# Single and paired swaps in a minibinder against ribosomal protein S9

The target was bacterial 30S ribosomal protein S9, with the sequence: MEHAVGTRKRAVAKVWLLPGPGEFSINGKKIDEYLKRRDLVELALRPLHLTESVSKLDVKVQVSGGGVSAQASAISFGIARALVKHEPTYQKQLKDAGLLTRDSREKERMKYGLAKRRKSFQWTKR

The starting design was an 86-residue minibinder: PRATVYKYEEEDGDYENLSDIEVEVDSDSANRLEELQERFLNLIFDEGMSADDANDLTKGEMEELLEEIGIPTGESVAEYEVQVIR

The two are predicted to dock like this:
Amino acid sequence: MEHAVGTRKRAVAKVWLLPGPGEFSINGKKIDEYLKRRDLVELALRPLHLTESVSKLDVKVQVSGGGVSAQASAISFGIARALVKHEPTYQKQLKDAGLLTRDSREKERMKYGLAKRRKSFQWTKR
Amino acid sequence: PRATVYKYEEEDGDYENLSDIEVEVDSDSANRLEELQERFLNLIFDEGMSADDANDLTKGEMEELLEEIGIPTGESVAEYEVQVIR
Repeated sequence: MEHAVGTRKRAVAKVWLLPGPGEFSINGKKIDEYLKRRDLVELALRPLHLTESVSKLDVKVQVSGGGVSAQASAISFGIARALVKHEPTYQKQLKDAGLLTRDSREKERMKYGLAKRRKSFQWTKR
Repeated sequence: PRATVYKYEEEDGDYENLSDIEVEVDSDSANRLEELQERFLNLIFDEGMSADDANDLTKGEMEELLEEIGIPTGESVAEYEVQVIR
């Protein structure tokens, strides 16, 4: 029953993964009932879809702060991190898809010498 | 244990994240990192505190621990998040 944390702006999500048929609750409500917007539901579920875990794991989320869009993103990061904690072999797949941290487009190149992008360095160099 | 430290900037339009840092830490350091993050979460979910207030209460202590472990910190970092894999 390990939990993981996802954050986005002012939103914080605490996520538990449990073996099960695919139940998903957020603050005691079903995911569709809480998030309402289908694009946010899909955003939150992306890590589970990518790892084909939707029907294999139940998800419990406590989320607080921010707007619903930020909360959905925080939930997505929390699920991805919980998946890696549960099954470390998912790390590469989730990281490559940008699901383990907020992607501001250049972060996946950090080992390529661009990870420390100072504003003046960002793209002034060829 | 393996710790990943995520660093987040304020929402001000500029890129301020330095990196996601993965580092091997001993069990005591891993436990202390997890306890601080758990305290942050409990302030929010058990005590009803806002994320900003909970961060204000715990960020300094997190920075001290990270520096003790040898993980860089910075004034531009608004929030730290840690995941430990054992």

All structures and binding effects described here were predicted by computation, and none was measured.

Round 1. Were the starting design to take on Q83L, the predicted result would be an improvement in binding. Binder Gln83, on the third strand, had rested against target Arg81 and hydrogen-bonded to its backbone. Leucine gave up that bond but reached Val84 and Lys85 as well as Arg81, suggesting that this target helix offered a nonpolar patch made of valine and the aliphatic stems of its basic neighbors. The pose also shifted, pairing binder Asp14 with target Arg8 and binder Asn17 with target Thr101. The variant became the running best.

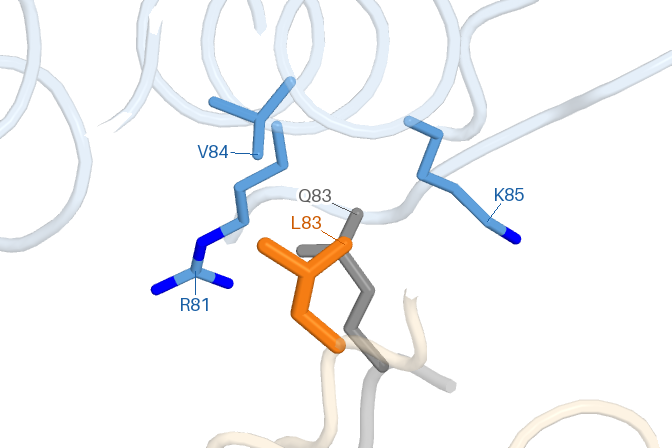
Q83L is shown with the old side chain in gray, the new one in orange, and target Arg81, Val84 and Lys85 in blue. The close-ups each come from a single predicted structure, whose polar contacts are dashed; the text counts only contacts that most of the models share.

Round 2. L18H+F45I, compared with the running best, was predicted to reduce affinity greatly. Binder Leu18, on the second strand, had only grazed target Glu106, whereas Phe45, on the first helix, had covered target Val12, Lys14, Gln62, Val63 and Ser64. The variant could not be placed reliably, so its contacts were unknown. Exchanging a broad ring for a smaller, branched side chain was a plausible cause, but the swaps were not tested separately. Neither was kept.

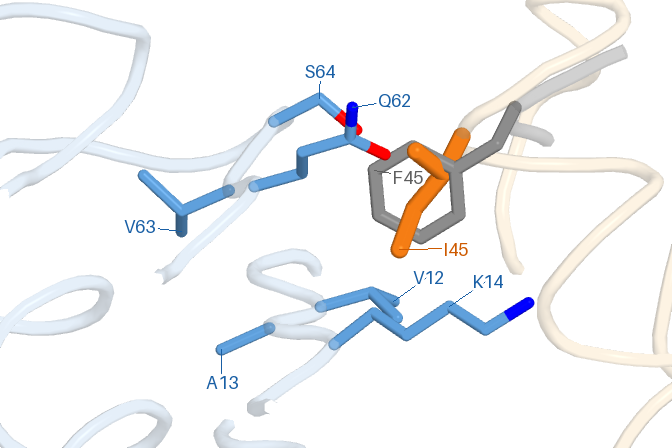
F45I is shown with target Val12, Ala13, Lys14, Gln62, Val63 and Ser64.

Round 3. The D14E+A51L variant was expected to bind the target much more tightly than the running best. On the binder's second strand, Asp14 had formed salt bridges with target Arg8 and Arg102. The longer Glu14 paired with Arg10 instead and stayed against Lys9. On the second helix, Ala51 had scarcely reached target Arg10 and Val12, while Leu51 packed against both, probably filling a gap. Binder Glu10 and Glu16 gained salt bridges to target Arg10 and Arg8, respectively, and binder Arg2 gained a hydrogen bond to Gln91, although some contacts with target Thr101 and Lys95 were lost. The benefit could not be divided between the swaps, and both were carried forward.

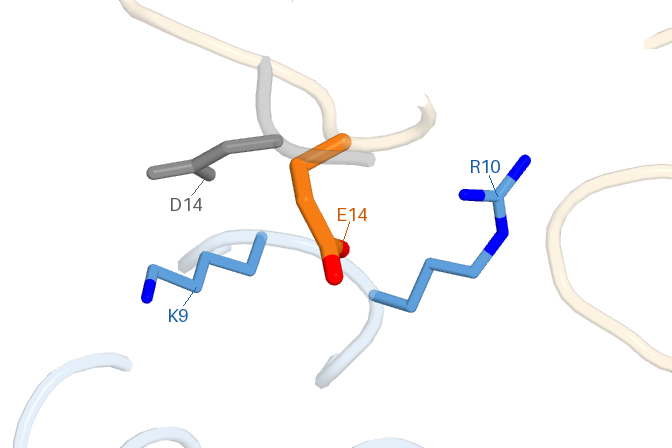
D14E is shown with target Lys9 and Arg10, with the previous binder superposed on the new pose.

Round 4. For K7M, the computed effect on binding was unfavorable. Neither lysine nor methionine at this site on the binder's first strand held a steady contact with the target. The pose shifted, with binder Tyr15 gaining a backbone hydrogen bond to target Lys9 and binder Asn17 losing its packing against target Arg102. These changes did not clearly explain the result, and Lys7 was retained.

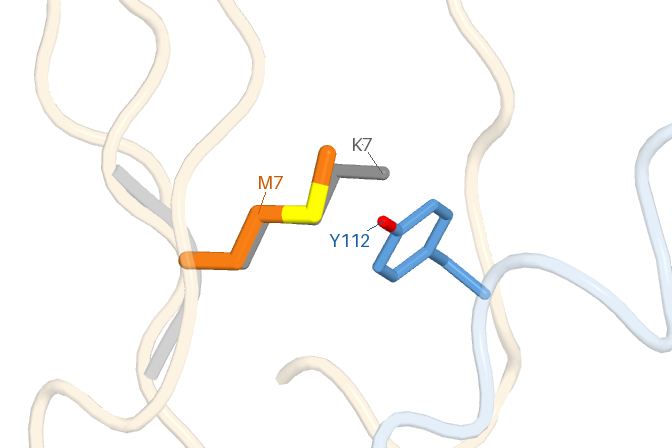
K7M is shown with target Tyr112, with the previous binder superposed on the new pose.

Round 5. Introducing L43Y into the running best resulted in a large predicted loss of binding. Binder Leu43, on the first helix, had made no persistent target contact, and the variant yielded no trustworthy model of the complex. The bulkier, more polar tyrosine may have disturbed the binder's own packing, although the contacts could not establish this. The swap was discarded.

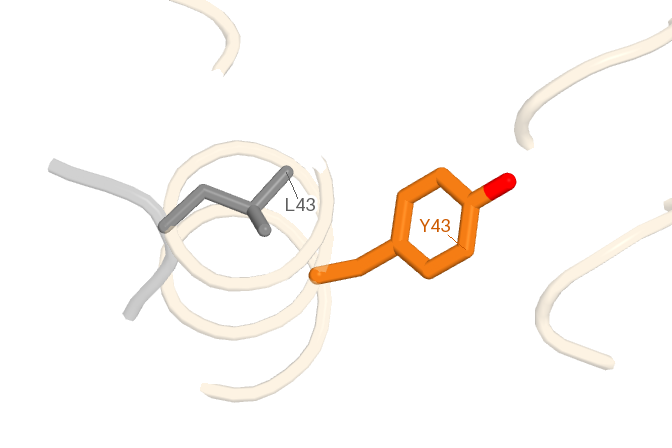
L43Y is shown with the variant superposed on the earlier pose and no target residue close enough to draw.

Round 6. T73V was predicted to lower affinity relative to the running best. The swap replaced a hydroxyl with a methyl group in a binder loop, where neither residue engaged the target steadily. Elsewhere, binder Asp20 gained a salt bridge to target Lys95 and binder Glu79 a hydrogen bond to target Thr7. These gains left the decline unexplained, and Thr73 stayed.

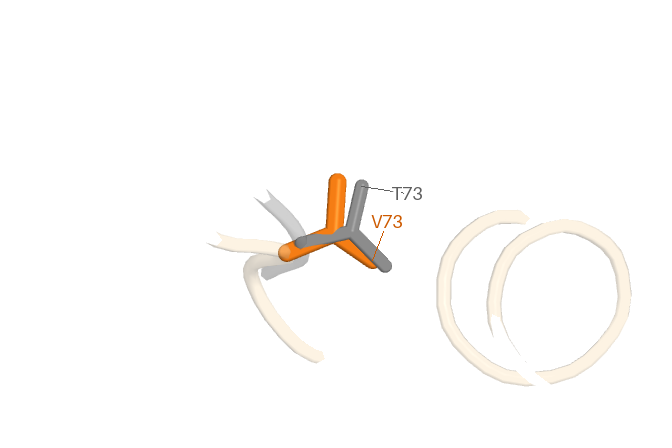
T73V is shown with no target residue near enough to appear.

Round 7. The L41Y variant was expected to bind far more weakly than the running best. Binder Leu41, on the first helix, had lain against Val5 and Lys14 of the target's sheet. Tyrosine kept Val5 but exchanged Lys14 for Val12, and nearby binder Phe45 picked up target Ala13. The space between helix and sheet seemed to suit a compact aliphatic side chain better than a long, hydroxyl-tipped ring. Leu41 was retained.

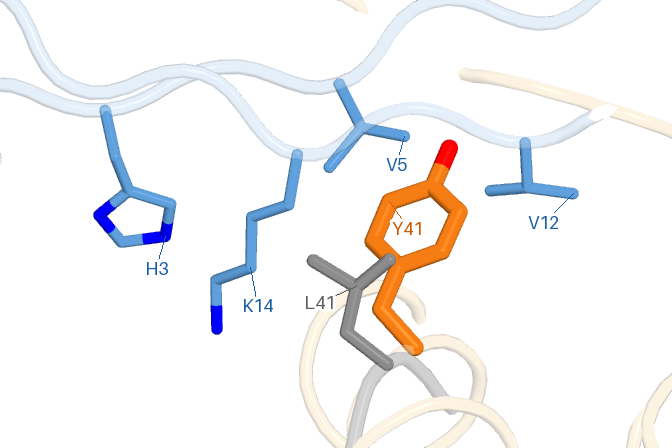
L41Y is shown with target His3, Val5, Val12 and Lys14.

Round 8. For F45L, the modelled effect on binding was strongly unfavorable. Leucine still met target Lys14, Gln62, Val63 and Ser64, but lost the contact that binder Phe45 had made with Val12. Binder Asn17 also ceased to pack against target Arg102. The flat phenyl ring apparently spanned the neighboring target strands in a way that a smaller hydrophobic group could not, and the swap was dropped.

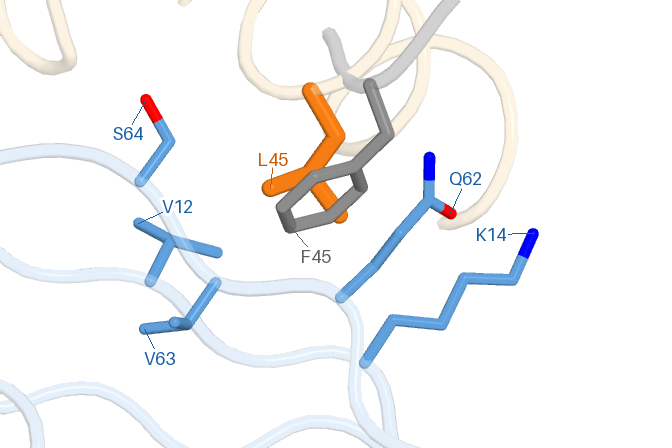
F45L is shown with target Val12, Lys14, Gln62, Val63 and Ser64.

Round 9. Were the running best to take on S50D+P72E, the predicted result would be a large loss of binding. Both sites lay in binder loops and had no lasting target contact before or after. Binder Tyr15 gained a backbone hydrogen bond to target Lys9, and binder Asn17 lost its packing on Arg102, which hardly accounted for so large a change. The added charges or the removal of a rigid proline may have altered the loops. Neither swap was adopted.

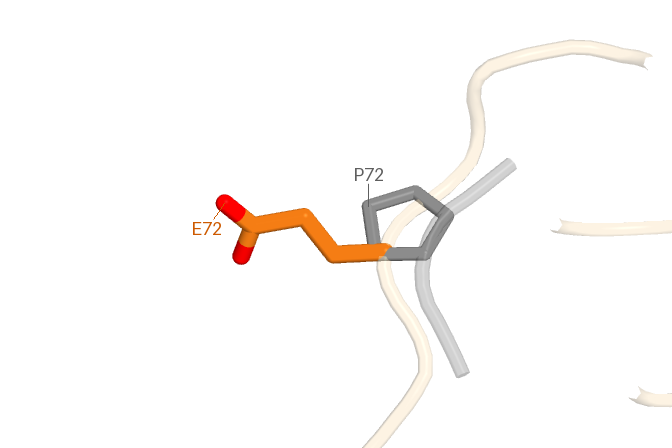
P72E is shown with no target residue within drawing distance.

Round 10. E16F, compared with the running best, was predicted to reduce affinity sharply. Binder Glu16, on the second strand, had formed salt bridges with target Arg8 and Arg102. Phenylalanine lay against target Ser104 and Lys107 instead, and the pose shifted. Binder Tyr8 gained a hydrogen bond to target Thr101 and binder Phe45 a contact with Ala13, while Asn17 lost its packing on Arg102. The new contacts appeared to be a poor substitute for a carboxylate shared between arginines, and Glu16 was kept.

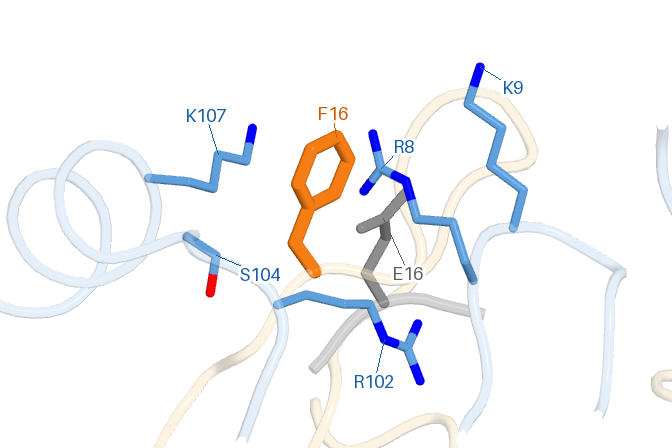
E16F is shown with target Arg8, Lys9, Arg102, Ser104 and Lys107.

Round 11. The N42S+L83E variant was expected to bind much more weakly than the running best. On the binder's first helix, Asn42 had brushed target Lys14, and serine made no steady contact. Binder Leu83 had covered target Arg81, Val84 and Lys85. Glutamate kept only Arg81 of these, while touching Ala4 and hydrogen-bonding to the Val5 backbone. Binder Arg2 and Asn17 also lost contacts. Leaving the nonpolar patch on the target helix was a likely cost, though a contribution from N42S could not be excluded. Both swaps were discarded.

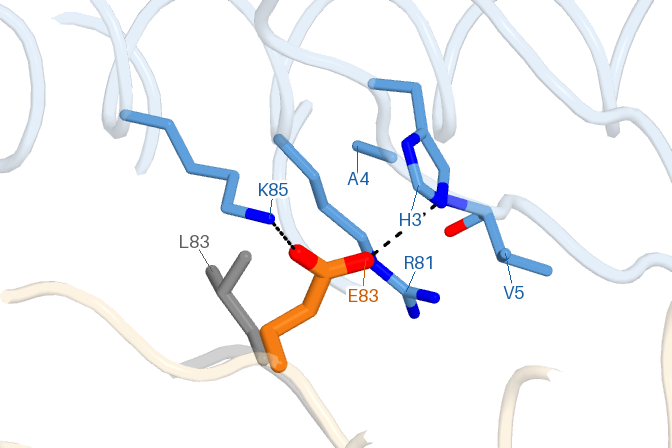
L83E is shown with target His3, Ala4, Val5, Arg81 and Lys85, with the previous binder superposed on the new pose.

Round 12. The computed effect of F45M on binding was highly unfavorable. Methionine preserved the contacts of binder Phe45 with target Val12, Gln62, Val63 and Ser64, but touched Ala13 in place of Lys14. The hydrogen bond from binder Arg2 to target Gln91 also disappeared. Together with F45L, this suggested that hydrophobicity was not enough here and that the breadth and rigidity of the ring mattered. Phe45 remained.

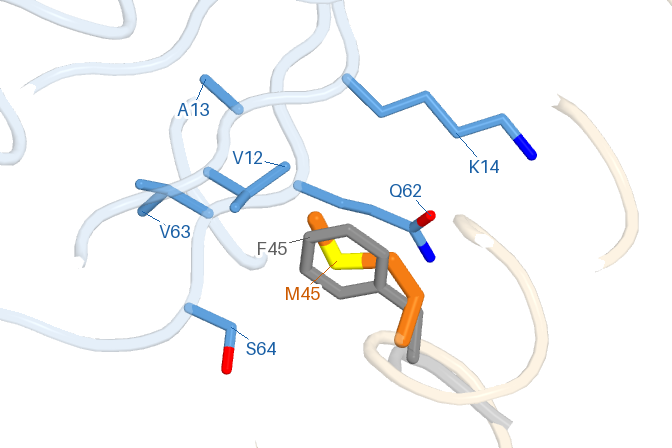
F45M is shown with target Val12 to Lys14 and Gln62 to Ser64, with the previous binder superposed on the new pose.

Round 13. Giving the running best N17Y+L41F resulted in a large predicted loss of binding. Binder Asn17, on the second strand, had hydrogen-bonded to target Thr101 and the backbone of Arg102. Tyrosine leaned on both residues but made neither bond. Binder Phe41 kept leucine's contacts with target Val5 and Lys14 and added Val12. Elsewhere, contacts formed with target Thr7 and Lys9, and the Arg2 bond to target Gln91 was lost. Either the missing hydrogen bonds or a ring at position 41, as in L41Y, could have been responsible. The pair was not kept.

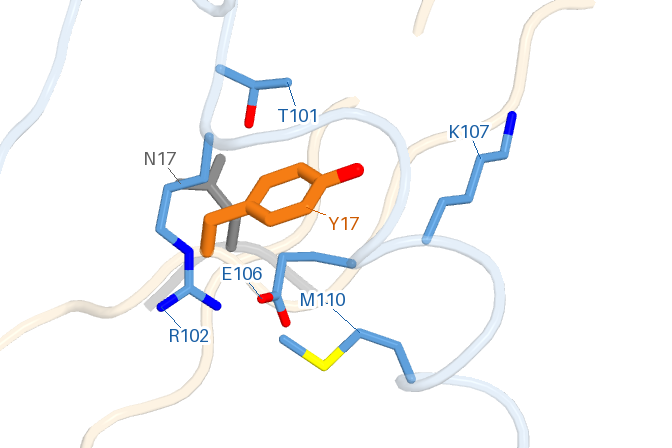
N17Y is shown with target Thr101, Arg102, Glu106, Lys107 and Met110.

Round 14. E79M, compared with the running best, was predicted to enhance affinity. At this site on the binder's third strand, glutamate and methionine alike made only glancing contact with target Thr7. Binder Tyr8 lost a hydrogen bond to target Arg81, and binder Ile44 lost its packing against Val12, so the contacts did not explain the gain. Removing a charge from the edge of the interface may have helped. The variant became the running best.

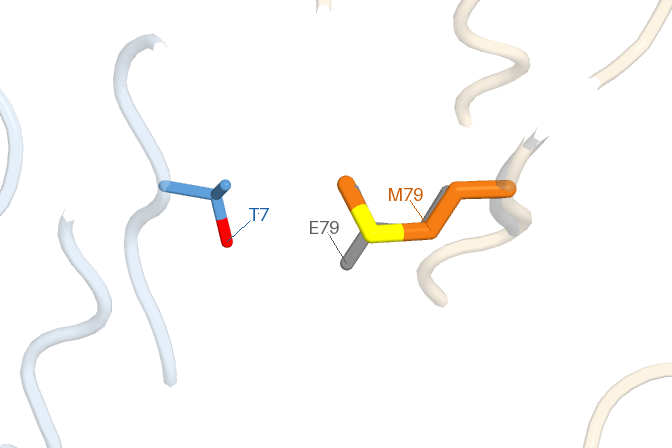
E79M is shown with target Thr7, with the previous binder superposed on the new pose.

Round 15. The E81I+L83D variant was expected to bind far less tightly than the running best. Binder Glu81, on the third strand, had touched target Val5, hydrogen-bonded to Thr7 and formed a salt bridge with Arg81. Isoleucine offered only packing against Val5 and Thr7. Binder Leu83 had contacted target Arg81 and Lys85, whereas aspartate met Lys85 alone. The pose shifted, and binder Tyr8 gained hydrogen bonds while binder Lys7 lost a salt bridge to target Glu108. Both swaps plausibly mismatched their sites, one removing a paired charge and the other putting a charge on a nonpolar patch. Neither was carried forward.

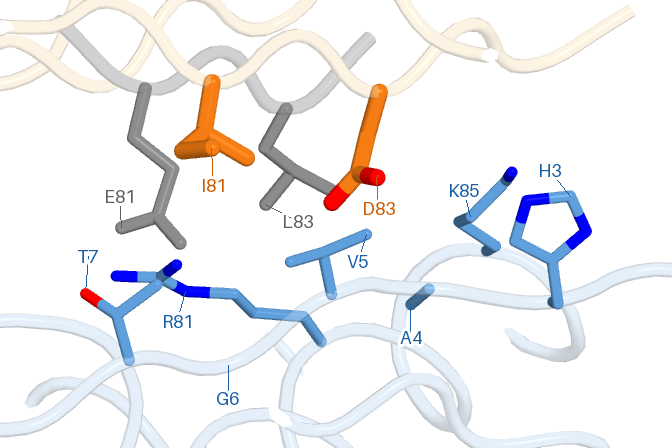
E81I+L83D is shown with target His3 to Thr7, Arg81 and Lys85.

Round 16. For G13E+I21T, the predicted effect on binding was strongly unfavorable. Binder Gly13, in a loop, had hydrogen-bonded through its backbone to target Arg10. Binder Ile21, on the second strand, had nestled against target Glu108, Arg109 and Met110. No dependable pose emerged for the variant. Glutamate may have restricted a turn that relied on glycine, or threonine may have supplied too little nonpolar surface. Both swaps were dropped.

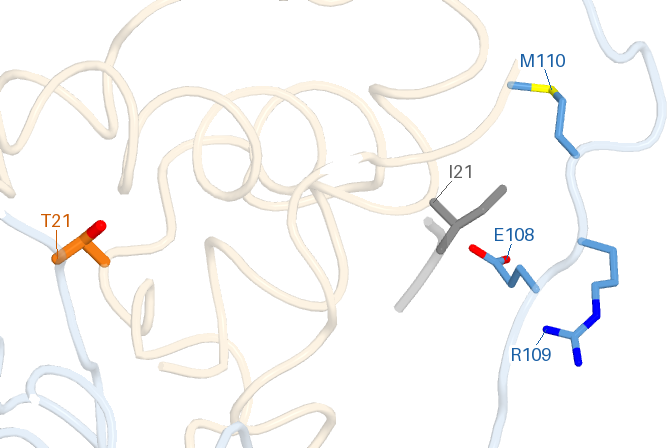
I21T is shown with target Glu108, Arg109 and Met110, with the variant superposed on the earlier pose.

Round 17. Were the running best to take on E14D+L43Y, the predicted result would be a large loss of binding. Binder Glu14 had rested on target Lys9 and paired with Arg10, while Leu43 had no steady target partner. The variant's position on the target was too uncertain to assign contacts. Because L43Y alone had behaved the same way in round 5, it was probably sufficient, and the cost of shortening Glu14 remained unknown. The running best was unchanged.

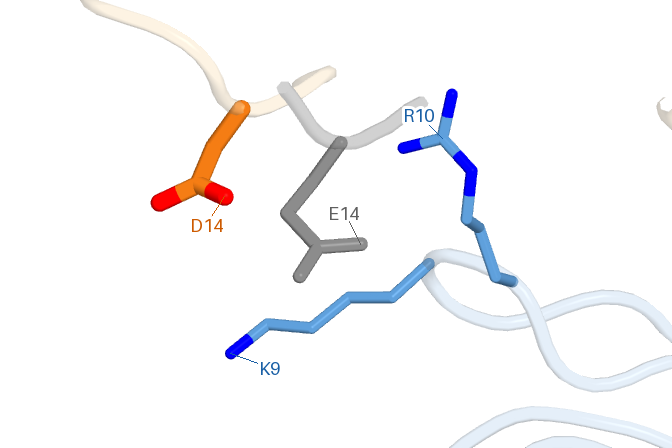
E14D is shown with target Lys9 and Arg10, with the variant superposed on the earlier pose.

The best design overall was that of round 14, carrying D14E+A51L+E79M+Q83L. It was predicted to bind far better than the starting design, and its interface was modelled with confidence.

Its sequence was: PRATVYKYEEEDGEYENLSDIEVEVDSDSANRLEELQERFLNLIFDEGMSLDDANDLTKGEMEELLEEIGIPTGESVAMYEVLVIR

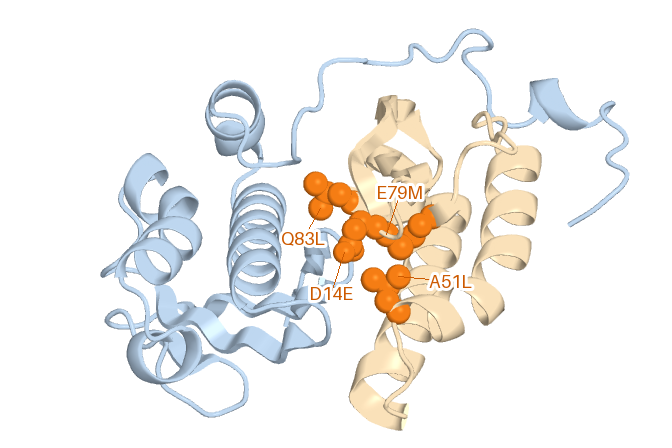
The final complex is shown with the target in pale blue, the binder in pale orange, and the side chains changed by D14E+A51L+E79M+Q83L as orange spheres.

The predictions favored a binder with closely fitted nonpolar side chains on the target's sheet and helix. These were a phenyl ring at binder position 45, spanning target Val12, Lys14 and Gln62 to Ser64, a leucine at 41 against Val5 and Lys14, and a leucine at 83 against Arg81 and Lys85. Methionine was preferred to glutamate at 79 for unclear reasons. Opposite the target's arginines, the predictions favored acidic residues, with binder Glu16 at Arg8, Glu14 at Arg10 alongside the unvaried Glu10 and Asp52, and Glu81 at Arg81. Support for Glu14 and Glu81 came only from paired swaps, as did that for binder Leu51 over target Arg10 and Val12, Gly13 in its loop, hydrogen-bonding Asn17, and nonpolar Ile21 along target Glu108 to Met110.

The predictions argued against aliphatic replacements for binder Phe45, against tyrosine at 41 or 43, and against trading Glu16 for a nonpolar ring. Acidic residues at 83 also fared poorly, though only tested in pairs. Sites without steady target contacts were not free to vary either, since the swaps at binder positions 7, 43 and 73, and the pair at 50 and 72, were all predicted to weaken binding.